User: The target is a DUF1643 domain-containing protein from Lactobacillales: MNTERSTIVVEMLLNEEKTERYLYKRIWSKAKAPKLACVMTIHPGSTDPNSMDLTTMLIANAINEMGYDGFLGVNLTSKLQQKRKISASDFSEENDSAILEAFNDENVEKIIVAVGSSIKTNKEANTQLKNIIAQLSEERQKMVEVLVGLDGPVHPLTPIARGVGGWRFAKLKV

The starting minibinder is: MVEWLMKKYGVSKKEAKKIVKIYKGGGEYDFSEYSKKKNQELLKILDELLPYALEERKKKKKQ

Structure prediction before any mutation:
Amino acid sequence: MNTERSTIVVEMLLNEEKTERYLYKRIWSKAKAPKLACVMTIHPGSTDPNSMDLTTMLIANAINEMGYDGFLGVNLTSKLQQKRKISASDFSEENDSAILEAFNDENVEKIIVAVGSSIKTNKEANTQLKNIIAQLSEERQKMVEVLVGLDGPVHPLTPIARGVGGWRFAKLKV
Amino acid sequence: MVEWLMKKYGVSKKEAKKIVKIYKGGGEYDFSEYSKKKNQELLKILDELLPYALEERKKKKKQ
């Protein structure tokens, strides 16, 4: 019989009203230079660091399975309100700056776009993502991959991505 | 697949279309559209679709 112990640090960067989240940090290692992935989804699910939505749980489990020490979560849109369709009015300089800072974090070794099929079917989302990626160095751009399923980009909720070893990647075509 | 989901799970056409969208990779899920209980039901159905998705991937590798 053996006790295993883990400490998890969760941090969030929020606006003052707590209606927007710009960064979610979840690290389960005490290493000074933890091995991190950065994961982008559509919008935040919660502004309570003690609350865990299903999308965040799926990301954390997949990142842990891949051998990382944690992840930085960013979102294409920052408002807590869940929108059915992404539009240009959902983007902000504050959120874009937080995305870029996370993508450039020295401990991030992989950048995963897990937005889903919207990067193919929504021109405004596609354009915004390309604009953000274009601001990265060539080295950082090479670290960008897309979570994919049977026929292209998928979201962590998509069934094919939810099984053990279910996360597969393709290069982002620019 | 919409009609199959309606028959198998007894969900509405609107609900089945939502499931199909997510199954195909859609990431825009509005949790406020449904009650907590209904959201849990739809997410459980999505979880049960994993074996079907694995079988579909297996067929594509043989092509």

Model: All structures and binding effects here are computed, not measured, and may be mistaken.

User: What does E28W+D30L+A53S do?

Model: Predicted affinity falls sharply, and no reliable binding mode emerges. The binder's loop loses E28, which hydrogen-bonds to the backbone of target I86, and D30, which grazes target Q82 and R84. Serine also puts a polar group where binder A53 meets hydrophobic target I160. The starting design remains the current lead.

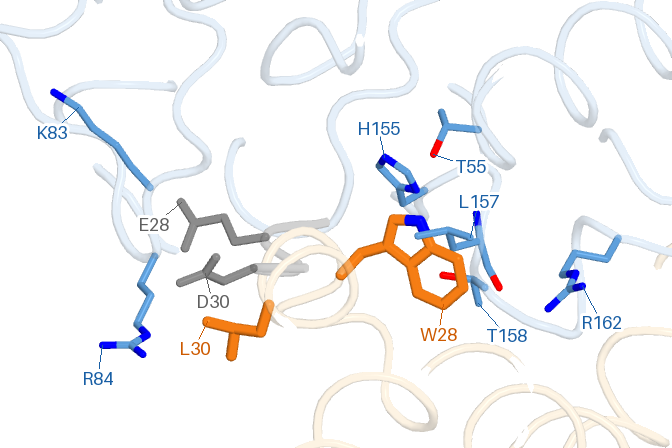
E28W+D30L overlaid on the earlier pose near target K83, R84 and H155, with old side chains gray, new ones orange and target residues blue. Here and below, any dashes link polar atoms that lie close in one sampled model; a bond that most other predictions lack is treated as absent in the text.

User: And I22Y+L46G+L49F?

Model: This is expected to be a much weaker binder. Binder I22, in helix 2, rests against target L157, while L46 and L49, in helix 3, cover target P159. Glycine removes a side chain and can loosen the helix, and the aromatics may crowd their neighbors.

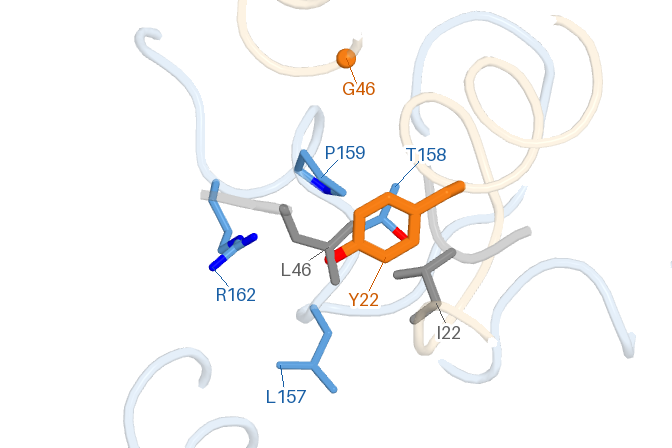
I22Y+L46G beside target L157, T158, P159 and R162.

User: What about K21S+L43F+L49A?

Model: Computed binding goes far down. Binder K21 has no lasting target contact, but L43 touches the target's L54 and L49 its P159. Enlarging one leucine and shortening the other may spoil the fit, though the new placement is too uncertain to tell.

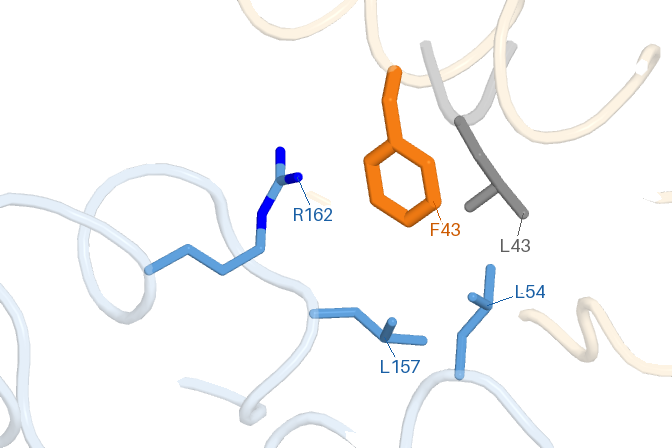
L43F with target L54, L157 and R162.

User: How does E28D+N39Q+K60R fare?

Model: Predicted affinity rises, making this the current lead. Binder R60 keeps lysine's salt bridge to target D151, and its broader side chain now lies against target L150 and hydrogen-bonds to that residue's backbone. Binder Y29 also settles against target I42, H155 and L157. D28 gives up the bond to target I86, and position 39 makes no stable contact either way. Arginine plausibly helps, but its effect isn't isolated.

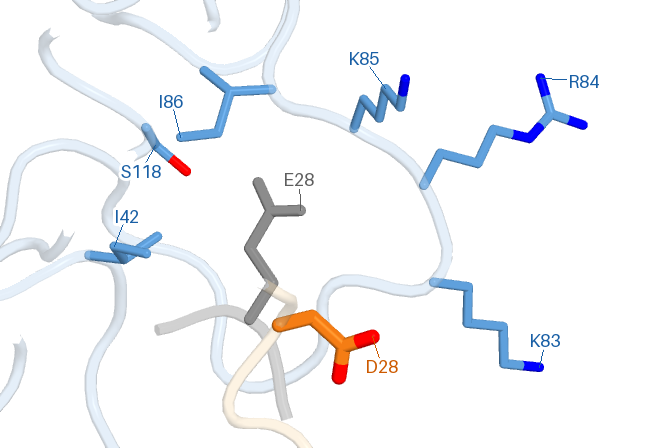
E28D near target R84, K85 and I86.

User: What happens with I22V+E56I+R60F?

Model: The combination is predicted to be very damaging. Phenylalanine cannot reproduce binder R60's salt bridge or side-chain hydrogen bond. Valine shortens the reach toward target L157, and isoleucine replaces binder E56 beside target L150. Extra hydrophobicity there apparently doesn't compensate.

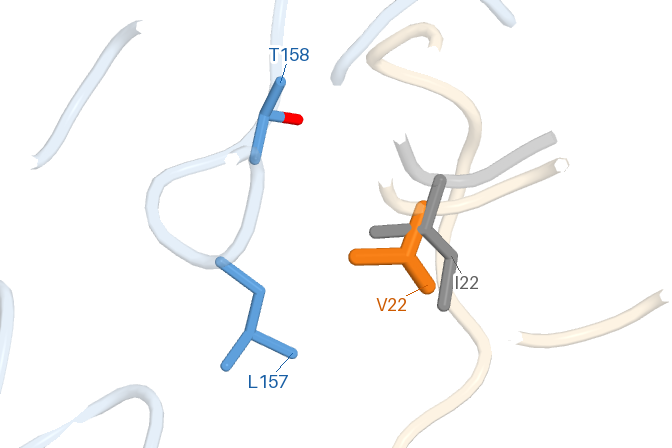
I22V next to target L157 and T158.

User: And I22T+Y29Q+A53I?

Model: Computed binding drops steeply, with no dependable docking. Binder I22 and Y29 both offer nonpolar surface to target L157, and their replacements are smaller and more polar. Isoleucine may also be too bulky where binder A53 faces target I160.

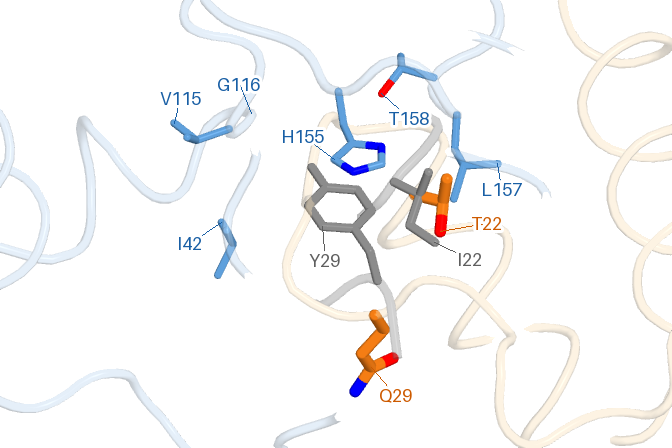
Y29Q+I22T near target I42, H155, L157 and T158.

User: What does Y29F+L50H+K61E give?

Model: It is expected to be a much stronger binder and becomes the current lead. Binder H50 keeps leucine's contact with target G163 and adds hydrogen bonds to the backbone of target P159, I160 and V164, which a leucine side chain cannot make. K61E turns a like-charge encounter with target R168 into a salt bridge. Binder F29 stays on target H155 and L157, trading I42 for T158.

Elsewhere, binder Y23 reaches target L150, L46 reaches target R162, and R57 bonds to the backbone of target G165. Binder I22 loses its hold on target L157 and T158, and G25 its backbone bond to target S117. The new polar pairings probably help, though the credit can't be divided.

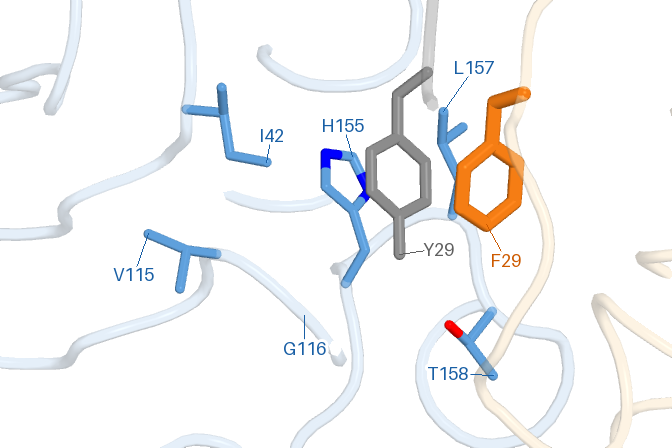
Y29F with target I42, H155, L157 and T158.

User: What about L49K+L54G+R57Y?

Model: Predicted affinity falls a long way. Binder R57 lies along target L150, I160 and R168 and bonds to the backbone of G165 and G166, a network tyrosine is unlikely to match. Lysine brings charge against target P159, and glycine at the binder's position 54 may destabilize helix 3.

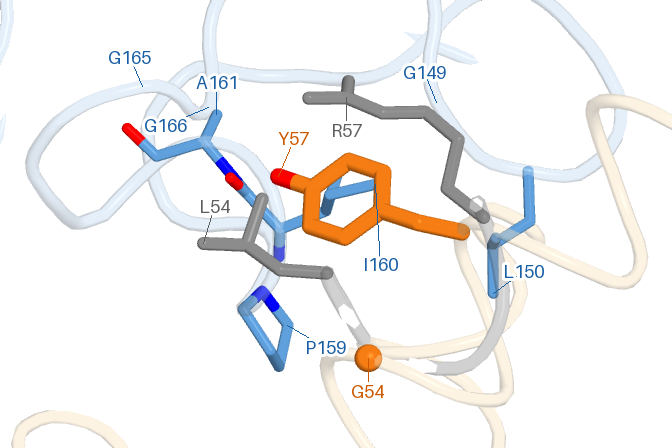
R57Y+L54G superimposed on the earlier pose near target L150, I160, G165 and G166.

User: And G25H+D47W+L54H?

Model: A much weaker binder is expected, with no settled orientation. Tryptophan removes binder D47's salt bridge to target R162. Binder G25 and L54 only brush the target, near T158 and I160 respectively, but histidines may not fit there.

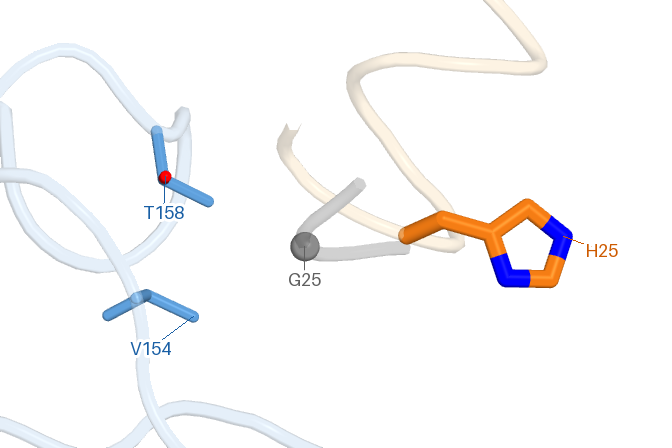
G25H placed on the earlier pose beside target V154 and T158.

User: How does L54I+R57Y+E61D do?

Model: Computed binding goes down heavily. Binder Y57 still touches target L150 and R168, but loses I160 and the backbone bonds to G165 and G166. The shorter D61 no longer pairs with target R168, and binder H50 loses its bond to target I160. Binder I54 now meets target I160, and I22 and G25 regain their original contacts, yet these gains apparently don't offset the lost polar pairings.

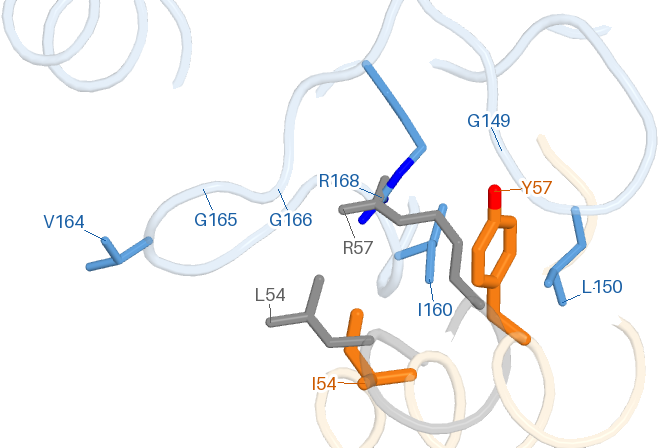
R57Y+L54I among target L150, I160, G165, G166 and R168.

User: What about L49F+A53R+R57F?

Model: These mutations are predicted to be highly damaging. Phenylalanine lacks the hydrogen-bond donors that binder R57 offers the target's backbone. Meanwhile, arginine replaces a tiny side chain facing target I160, and a ring replaces leucine on target P159, so crowding is plausible.

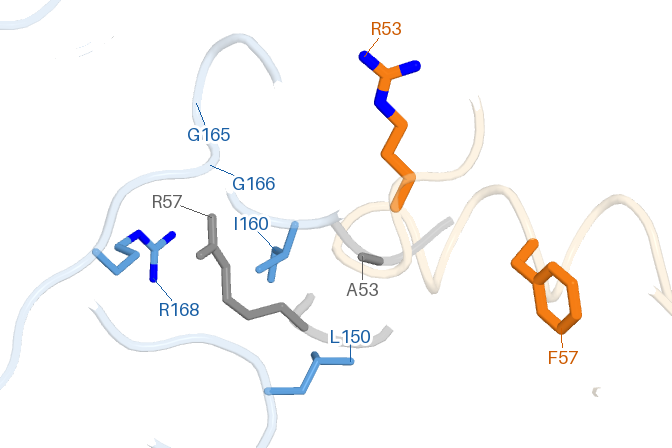
R57F+A53R overlaid on the earlier pose near target L150, I160 and R168.

User: And Y23L+F29L+A53S?

Model: Predicted affinity drops markedly. Binder Y23 spans target L150 and P159, and F29 covers target H155, L157 and T158. Leucine stays hydrophobic but may lack the breadth of those rings. Serine again adds polarity beside target I160.

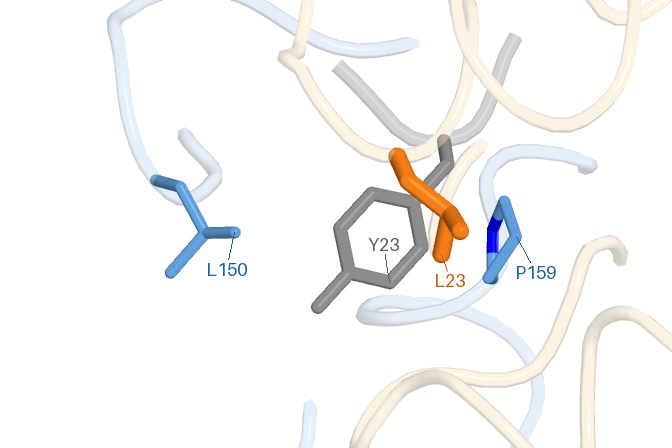
Y23L superimposed on the earlier pose with target L150 and P159.

User: What does L43Q+H50L+R57K do?

Model: It is expected to bind far more weakly. Restoring leucine at binder position 50 removes histidine's bonds to the target backbone, and glutamine makes the contact with the target's L54 more polar. Lysine keeps binder R57's charge but lacks its flat, branched hydrogen-bonding tip.

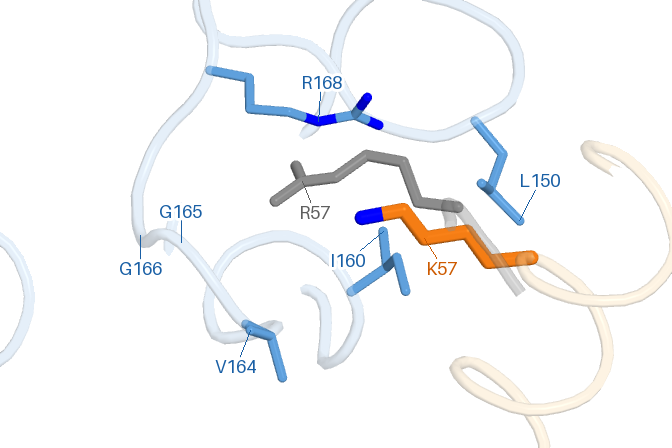
R57K near target I160, G165, G166 and R168.

User: How about L46W+R57T+R60M?

Model: Computed binding falls steeply, leaving the placement uncertain. Threonine is probably too short for binder R57's backbone bonds, and methionine cannot form a salt bridge with target D151. Tryptophan may overfill binder L46's spot against target P159 and R162.

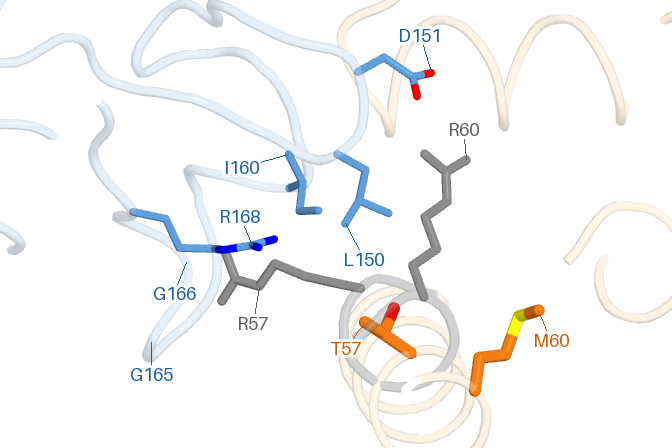
R57T+R60M beside target L150, D151, G165 and G166.

User: And I22R+L46Q+L49A?

Model: The predicted damage is large. Binder L46 turns polar and L49 shrinks, likely thinning the hydrophobic cover on target P159. Binder I22 only skims target T158 and P159 in the current lead, so arginine's part is unclear.

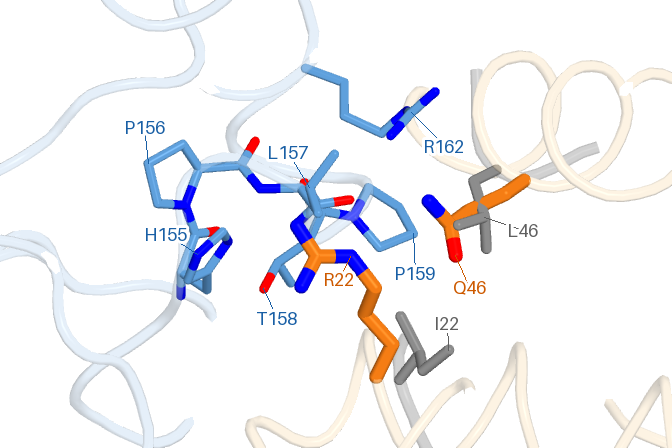
I22R+L46Q laid over the earlier pose near target T158, P159 and R162.

User: What happens with F29Y+R57E+R60K?

Model: Predicted affinity goes sharply down. Binder Y29 and K60 both appeared in earlier leads, which casts suspicion on R57E without isolating it. Glutamate might attract target R168, but it cannot donate hydrogen bonds to the backbone of target G165 and G166. Lysine may also forfeit binder R60's hold on target L150.

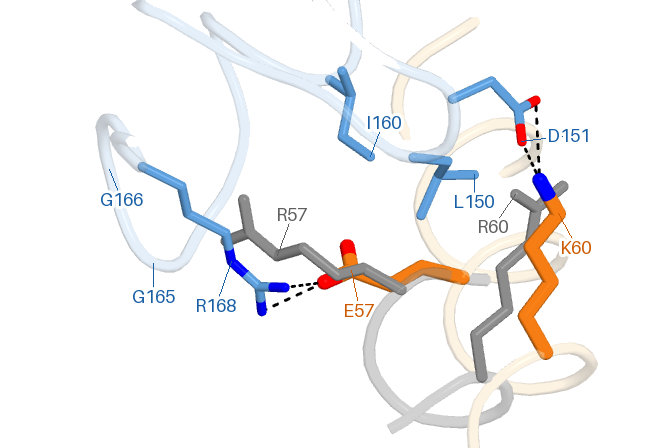
R57E+R60K with target L150, D151, G166 and R168.

User: What about L49V+A53L+R57F?

Model: This is expected to be a far weaker binder. Valine offers less reach toward target P159, leucine adds bulk against target I160, and phenylalanine removes binder R57's hydrogen bonding. Without a trustworthy model of the complex, their shares are unknown.

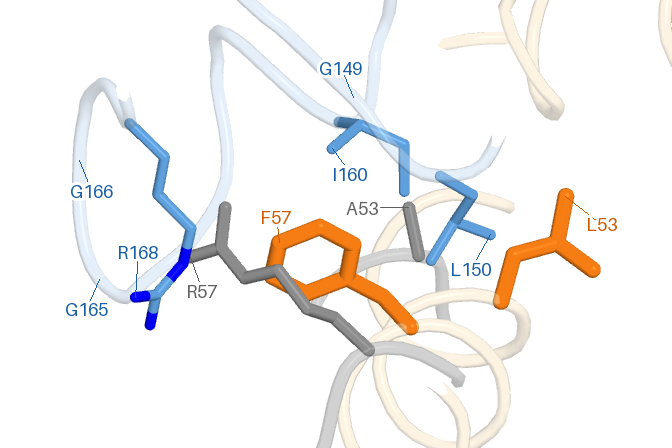
R57F+A53L near target L150, I160, G165 and G166.

User: And I22L+L46W+H50L?

Model: Computed binding goes down greatly. I22L is a mild swap at a marginal contact. Likelier causes are tryptophan's bulk against target P159 and R162, and the loss of binder H50's bonds to the target backbone.

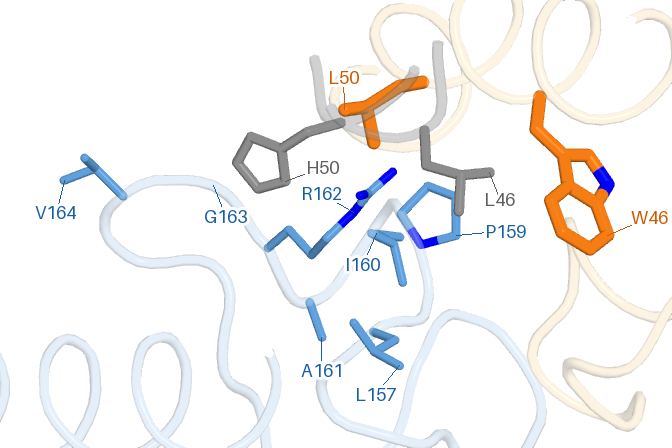
H50L+L46W beside target P159, I160, R162, G163 and V164.

User: Which design is best overall?

Model: The current lead, carrying E28D+Y29F+N39Q+L50H+K60R+K61E, is expected to be a much stronger binder than the start, and its interface is modelled with confidence.

Its sequence is: MVEWLMKKYGVSKKEAKKIVKIYKGGGDFDFSEYSKKKQQELLKILDELHPYALEERKKREKQ

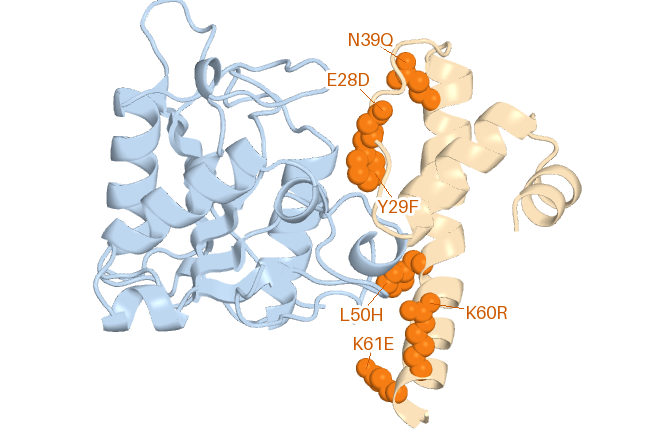
The whole final complex, with the target pale blue, the binder pale orange and side chains that differ from the start as orange spheres.

User: What does this target want from a binder?

Model: The predictions favor a helix running along the target's stretch from L150 to R168. Its hydrophobic contacts come from leucines at binder positions 46 and 49 on target P159, another at 43 on target L54, and a small alanine at 53 against target I160. Aromatic rings at binder 23 and 29 extend the cover to target L150, H155 and L157.

They also favor hydrogen-bond donors for the target's exposed backbone, namely binder H50, R57 and R60, along with complementary charges: binder D47 for target R162, R60 for target D151, and E61 for target R168.

They argue against replacing R57, stripping those donors or salt bridges, shrinking the aromatics, or changing size or polarity around target P159 and I160. Because mutations always come in groups here, each single-position preference remains an inference.